# Reading swaps in a minibinder against an IS110-family transposase

The target is an IS116/IS110/IS902 family transposase from Bacilli, possibly a single domain of it.

Target sequence: MESIAQRLPEYILYCSFPGIGKQTAAQLMGELGDISRFDSANQLNAFVGIDIRRYQSGTYLGQDHINKRGNPIARKLLYFTVGNMIRQQHANSNHIVDYYYRLKEKRPHPKLNKVAMVACMNKTLKCLLSMIKHHEKYHYRYTDSMVPVKA

Starting binder: SEERIEEILKKNGKSIEEFRAAVERIAKAYGMDPEDVMAAIAELLGDNEEADAKFLEAVMKMGEELAQ

In silico complex, binder last:
Amino acid sequence: MESIAQRLPEYILYCSFPGIGKQTAAQLMGELGDISRFDSANQLNAFVGIDIRRYQSGTYLGQDHINKRGNPIARKLLYFTVGNMIRQQHANSNHIVDYYYRLKEKRPHPKLNKVAMVACMNKTLKCLLSMIKHHEKYHYRYTDSMVPVKA
Amino acid sequence: SEERIEEILKKNGKSIEEFRAAVERIAKAYGMDPEDVMAAIAELLGDNEEADAKFLEAVMKMGEELAQ
């Protein structure tokens, strides 16, 4: 990404997201580059190598297959980030955490933790992409947690 | 660190006082503590002094634009 002046505004936008700290924001930006280059959240998710359908169906081809696709550093950072959002839930409202608990409390069969985490990672990227494209800080809206991650 | 920012600014003939003024304007615009903005800038510095100098100059310009 070559608009060097945009690094600071983007960093500030990333940091506005509850659960994304200063160091993690810088690391994500380094791994993802300018995410506004992606036309859709699906393209960004594919770049990172997270596929909600693979985890939901239980079809898992093995860690070598996942490690050869996408960006494993970005995947680790996102997984950590969702965990951090959950740990910080009492400090800030976060629709990602609302979505996590909806999946974990789903009847009659709650989603496995990894499935819920991957879904939250996808929703996090979708939200980040929207924030960066519209130059807007994070704003909590409970109804955003009601929208399922698109397959 | 902030020392790295000051070092780069001095090497490139830029005023630390003007840079801090730009940082304060940016902090006000984004509802942040100026010290947090300074820390953010330090976190975004890389391994290339030339690229970092261009980045710091871009930060100063953004602060100037916000004053207008």

All structures and outcomes here are predictions from a model, and none has been tested by experiment.

## Helices 2 and 3 against target L8, Y11 and I12

Binder Y30, in helix 2, rests against target I12 and makes a backbone hydrogen bond to K137, while binder K61 has no steady contact. Is Y30S with K61L harmful or helpful?

Prediction: Harmful, apparently. The mutant has no reliable placement, perhaps because serine cannot replace the ring's packing, though K61L may contribute. The starting design remains the parent, the best design so far, which only a better mutant replaces.

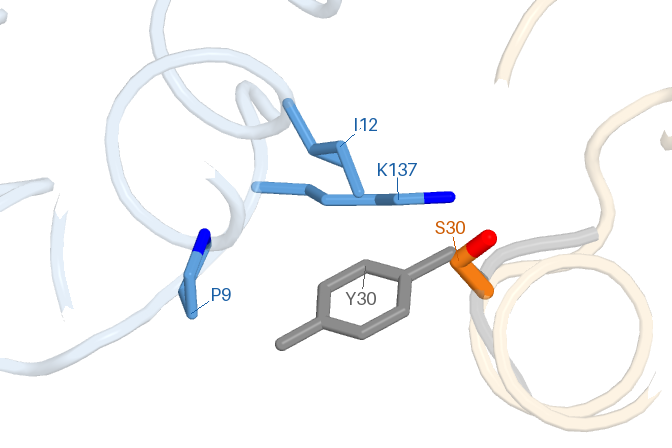
Y30S overlaid on the parent's pose, with the old side chain gray, the new one orange, and target P9, I12 and K137 blue. These views use one predicted model apiece and draw its polar contacts as dashes; the text counts only contacts that most of the models share.

Y30Q replaces the same ring, and V37I changes a helix 3 residue that grazes target L8. Does the pair give better affinity than the parent has?

Prediction: No, poorer affinity. The model settles on no clear binding mode. Both mutants put a polar, non-aromatic residue at position 30, suggesting that the ring matters, although neither isolates it.

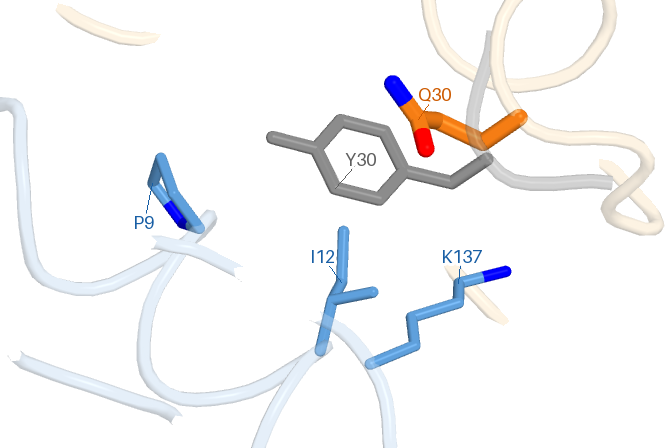
Y30Q on the parent's pose, beside target P9, I12 and K137.

In helix 3, binder A40 touches target Y11, and binder A42 has no regular partner. With A40F and A42S, would the complex be more or less stable?

Prediction: About equally stable. F40 reaches target I4, R7, L8, Y11, A26 and M29, but the binder shifts. Its Y30 and M32 replace I26 and I41 against target L8, and its Y30 gains a hydrogen bond to the backbone of target A5, while its L44 loses one to target R7. Gains and losses seem to cancel, and neither swap is kept.

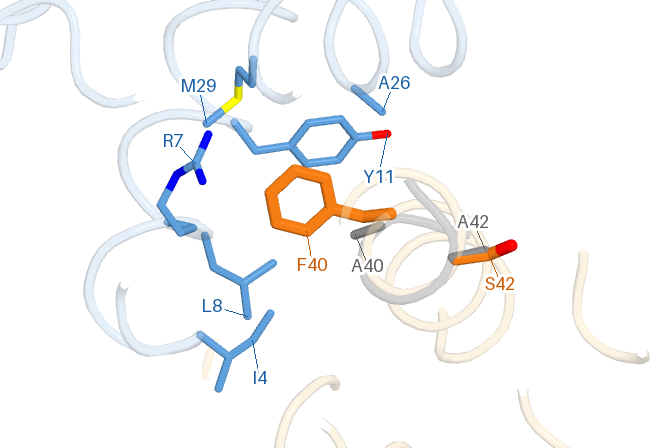
A40F and A42S, with the old binder laid onto the new pose, near target I4, R7, L8, Y11, A26 and M29.

Binder L44, in helix 3, lies against target R7, L8 and Y11, with a backbone hydrogen bond to R7. In terms of binding, is L44E an improvement or a regression?

Prediction: A regression. The docking becomes uncertain, probably because a charged carboxylate is costly to bury against these largely nonpolar surfaces.

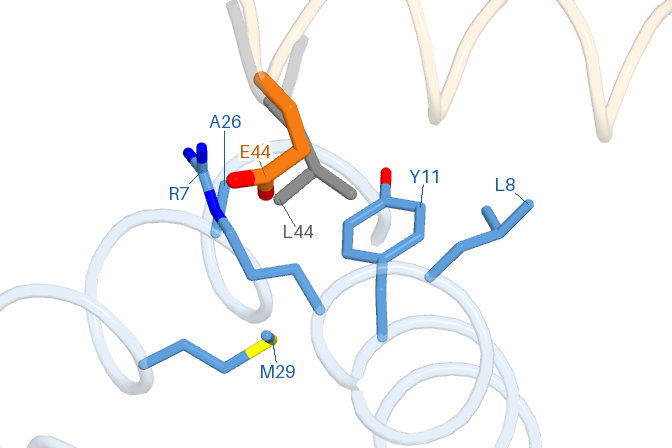
L44E on the parent's pose, near target R7, L8 and Y11.

Binder A29, in helix 2, makes no lasting contact, and E43, in helix 3, only brushes target Y11, K22, Q23 and A26. How would you describe the impact of A29K with E43D on binding?

Prediction: Positive, most likely. Both swaps enter the parent. D43 nestles against target Y11 and hydrogen-bonds to it, while binder K29 finds no partner. The shorter acid may place its carboxylate better, but the swaps' effects cannot be separated.

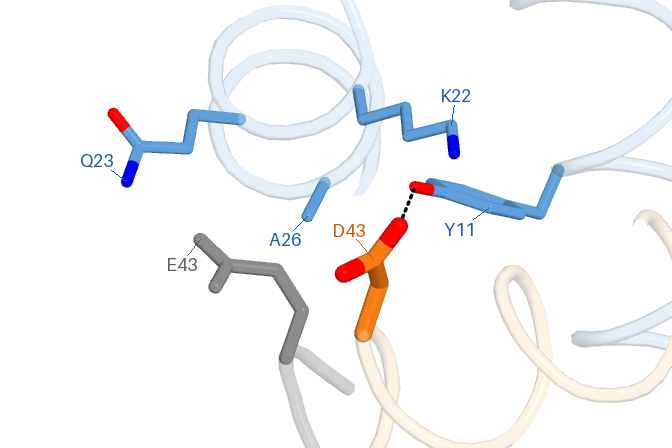
E43D among target Y11, K22, Q23 and A26.

Binder L44 now touches target L8 and Y11. Is L44I harmful or helpful?

Prediction: Very harmful, apparently. No dependable pose emerges. Isoleucine is also hydrophobic but branches nearer the backbone, so shape seems to matter here too.

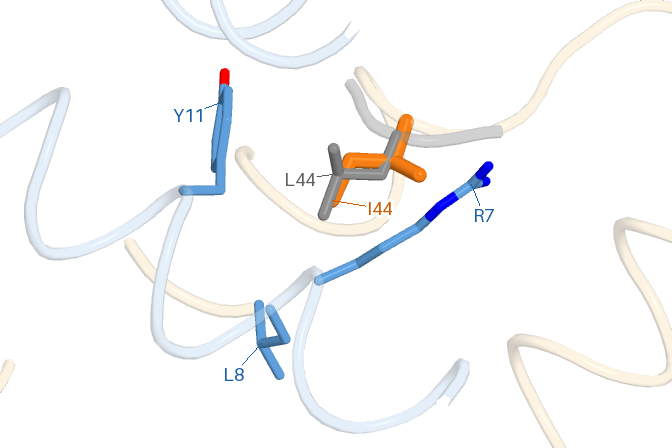
L44I on the parent's pose, with target R7, L8 and Y11.

Binder A40 meets target Y11, and binder V59, in helix 4, meets target L8. Does A40L with V59Y give better affinity than the parent has?

Prediction: No, far poorer affinity. The binder cannot be placed with confidence. The larger side chains may crowd the interface, but the earlier tolerance of F40 argues against blaming size at position 40 alone.

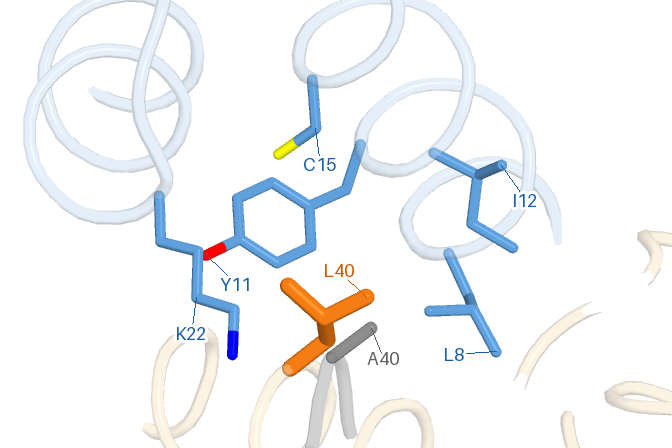
A40L with target L8, Y11, I12, C15 and K22.

## The binder's loop and helix 4

Binder M32, in the loop between helices 2 and 3, leans on target I12. If M32F went in, would the complex be more or less stable?

Prediction: More stable. The swap is kept. F32 spreads over target P9, I12, L13 and K137, a mostly nonpolar patch that plausibly suits a broad ring. The binder shifts: its D36 and D43 form salt bridges with target K137 and K22 respectively, and its A40 reaches target I12. Binder I26 and Y30 give up their original contacts.

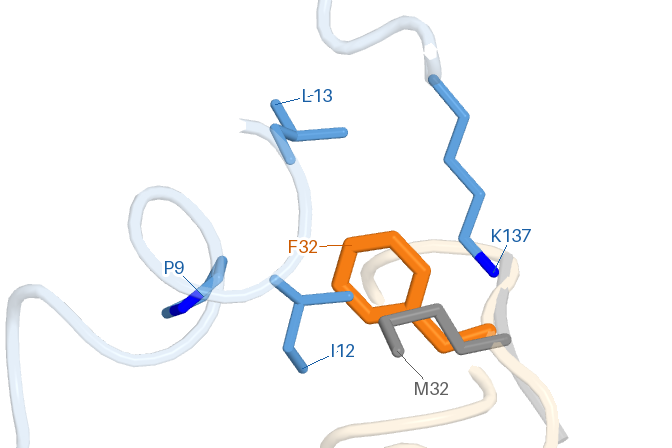
M32F, with the old binder laid onto the new pose, against target P9, I12, L13 and K137.

Binder M62, in helix 4, touches target P9. For binding, is M62F an improvement or a regression?

Prediction: Neither; it performs on par. F62 covers target A5, Q6 and P9, yet the wider contact brings no clear benefit, so the parent keeps M62.

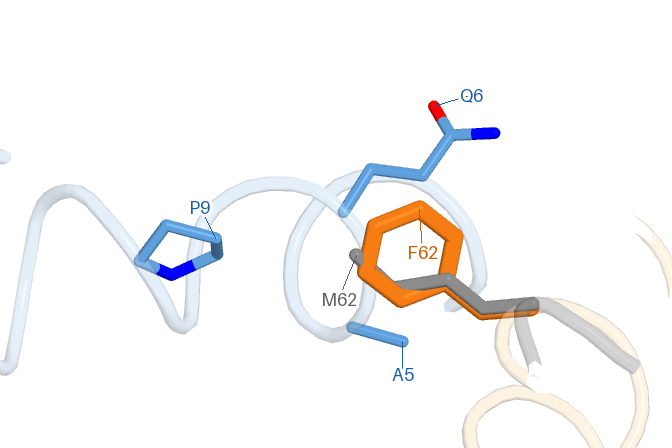
M62F beside target A5, Q6 and P9.

Binder A51, also in helix 4, sits against target M1. How would you describe the impact of A51I on binding?

Prediction: Negative, most likely. I51 holds no steady contact, so the branched side chain may fit poorly where a methyl group suffices.

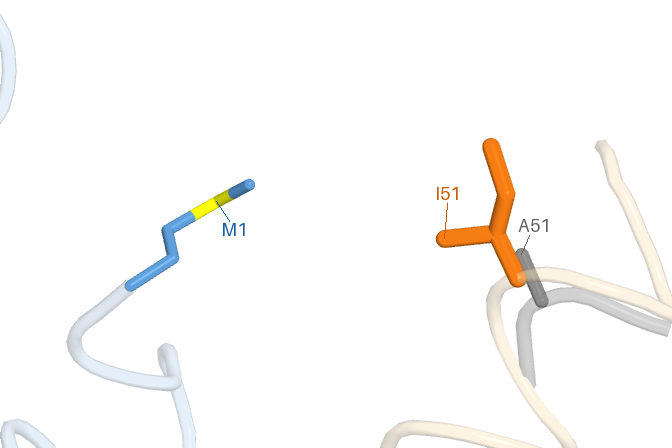
A51I near target M1.

## Acidic residues facing target K22 and K137

Binder D43 lies against target Y11 and K22 and forms a salt bridge with the lysine. Is D43T harmful or helpful?

Prediction: Harmful, apparently. T43 still touches target K22, but the salt bridge and the Y11 contact disappear, which likely explains the cost of this neutral side chain.

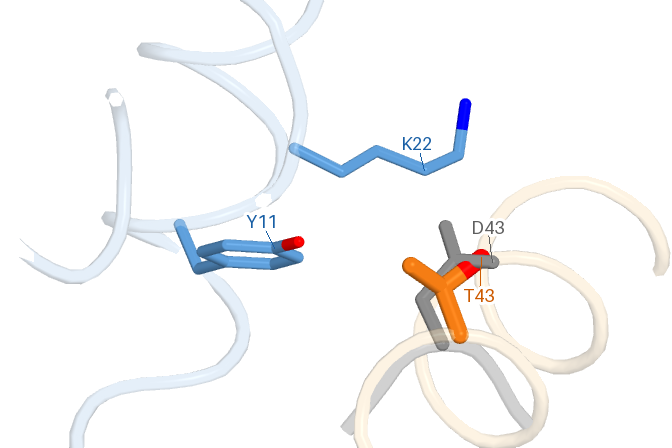
D43T with target Y11 and K22.

Binder D36, in helix 3, pairs its charge with target K137. Does D36E give better affinity than the parent has?

Prediction: Yes, better affinity. E36 is carried forward. It makes the same salt bridge, so the contacts do not explain the gain, though a longer reach might ease the geometry.

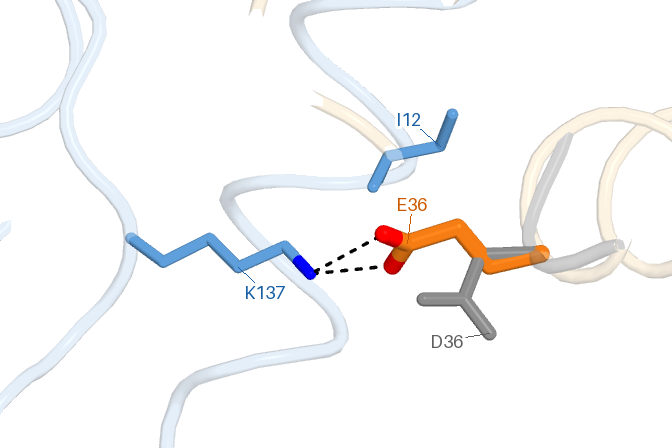
D36E beside target I12 and K137.

Binder F32 covers target P9, I12, L13 and K137, and binder E36 pairs with that lysine. With F32E and E36S, would the complex be more or less stable?

Prediction: Far less stable. The model finds no convincing arrangement. Placing a charge on the nonpolar patch and removing the acid at position 36 could each be responsible.

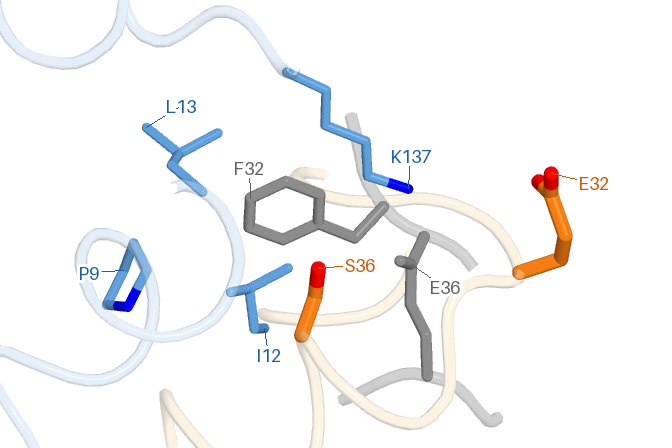
F32E and E36S on the parent's pose, with target P9, I12, L13 and K137.

## Packing along target I4 to L13

In the current parent, binder Y30 touches target P9, and binder M62 touches target A5. For binding, is Y30I with M62W an improvement or a regression?

Prediction: A regression. Binder I30 makes a backbone hydrogen bond to target H135, binder W62 meets target I4 and A5, and binder V37 reaches target L8. These contacts leave the decline unexplained, though losing the Y30 ring is again a candidate.

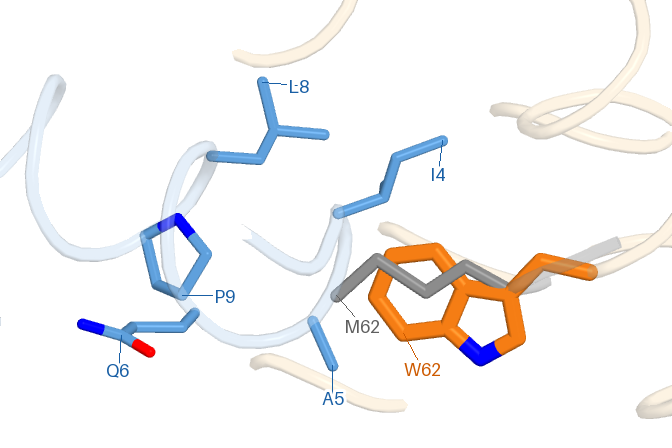
M62W with target I4, A5, Q6, L8 and P9.

Binder F55, in helix 4, rests on target I4 and A5. How would you describe the impact of F55L on binding?

Prediction: Negative, most likely. L55 retains only target I4, and binder D43 loses a hydrogen bond to target Y11. The larger ring may help seat the whole binder.

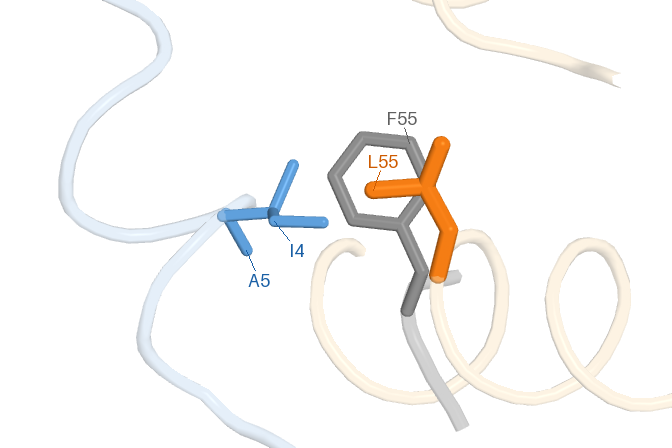
F55L against target I4 and A5.

Binder A40 contacts target Y11 and I12, while binder M62 contacts target A5. Is A40M with M62S harmful or helpful?

Prediction: Very harmful, apparently. M40 keeps alanine's partners, S62 scarcely reaches target A5, and binder D43 loses both its packing and its hydrogen bond with target Y11. Thinner packing at position 62 and disturbance around position 40 may both contribute.

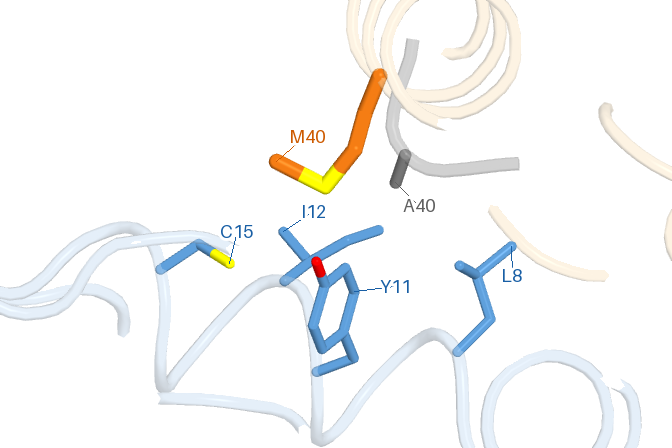
A40M among target L8, Y11, I12 and C15.

Binder M62 still meets target A5, and binder L66, further along helix 4, has no steady contact. Does M62F with L66A give better affinity than the parent has?

Prediction: Yes, better affinity. Both swaps are kept. F62 spans target A5, Q6 and P9, and binder V59 gains contact with target L8. Because M62F alone is neutral in an earlier parent, the gain could reflect L66A, the presence of E36, or a combination with the ring.

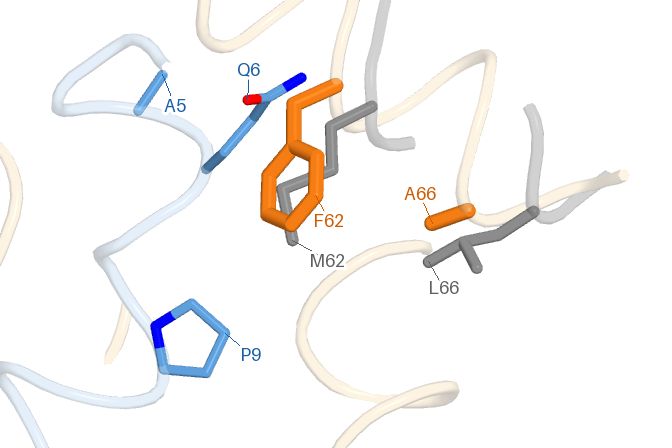
M62F and L66A, with target A5, Q6 and P9.

Binder F32 now touches target P9, I12, L13, H135 and K137. If F32M went in, would the complex be more or less stable?

Prediction: Less stable. M32 holds only target P9 and I12. Binder E36 picks up target I12, but binder D43 parts from target Y11. This reversal supports the idea that the ring's breadth matters.

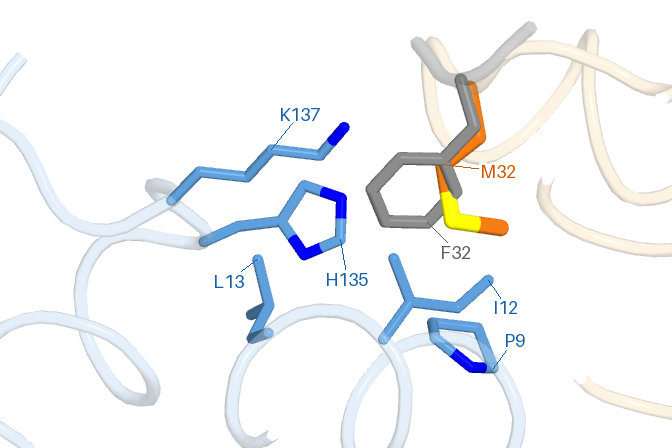
F32M with target P9, I12, L13, H135 and K137.

Binder F62 lies across target A5, Q6 and P9. In terms of binding, is F62S an improvement or a regression?

Prediction: A regression. S62 only skims target A5, and although binder L44 gains target I4, binder D43 again loses target Y11. Serine is probably too small and polar to cover this surface.

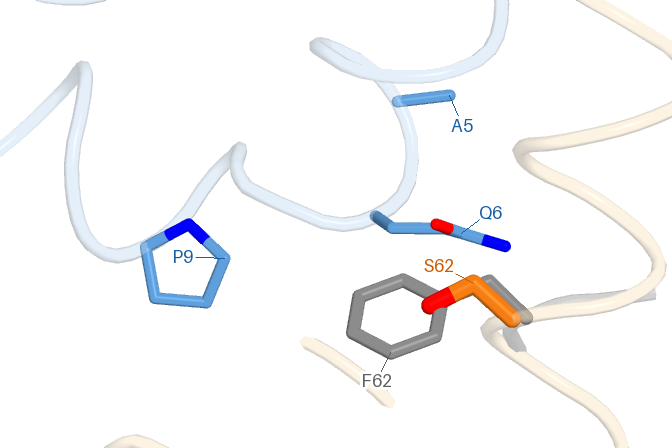
F62S beside target A5, Q6 and P9.

## The interface as a whole

The best design carries A29K, M32F, D36E, E43D, M62F and L66A. It is predicted to bind far better than the starting design, with a confidently modelled interface.

Its sequence is: SEERIEEILKKNGKSIEEFRAAVERIAKKYGFDPEEVMAAIADLLGDNEEADAKFLEAVMKFGEEAAQ

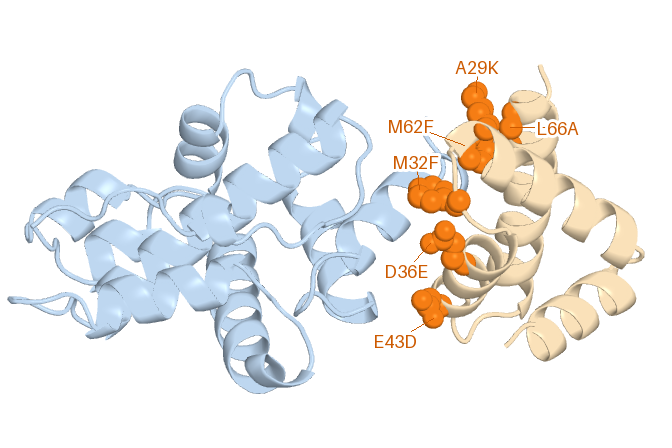
The whole complex, with the target pale blue, the binder pale orange, and side chains that differ from the start as orange spheres.

The predictions favor a hydrophobic face along target I4 to L13, flanked by acids. In the binder's loop, they prefer phenylalanine to methionine at position 32, over target P9, I12 and L13, with binder Y30 nearby against target P9 and H135. Binder A40, I41, L44 and V59 cover target L8, Y11 and I12. Binder F55 covers target I4 and A5, and binder position 62 suits a sizeable nonpolar residue, phenylalanine or methionine. The favored acids are glutamate at 36, facing target K137, and aspartate at 43, facing target K22 and Y11.

The predictions disfavor glutamate or isoleucine at binder position 44, isoleucine at 51, threonine at 43, leucine at 55 and serine at 62. Replacing Y30 fares poorly and enlarging A40 brings no gain, though both lessons rest on paired swaps.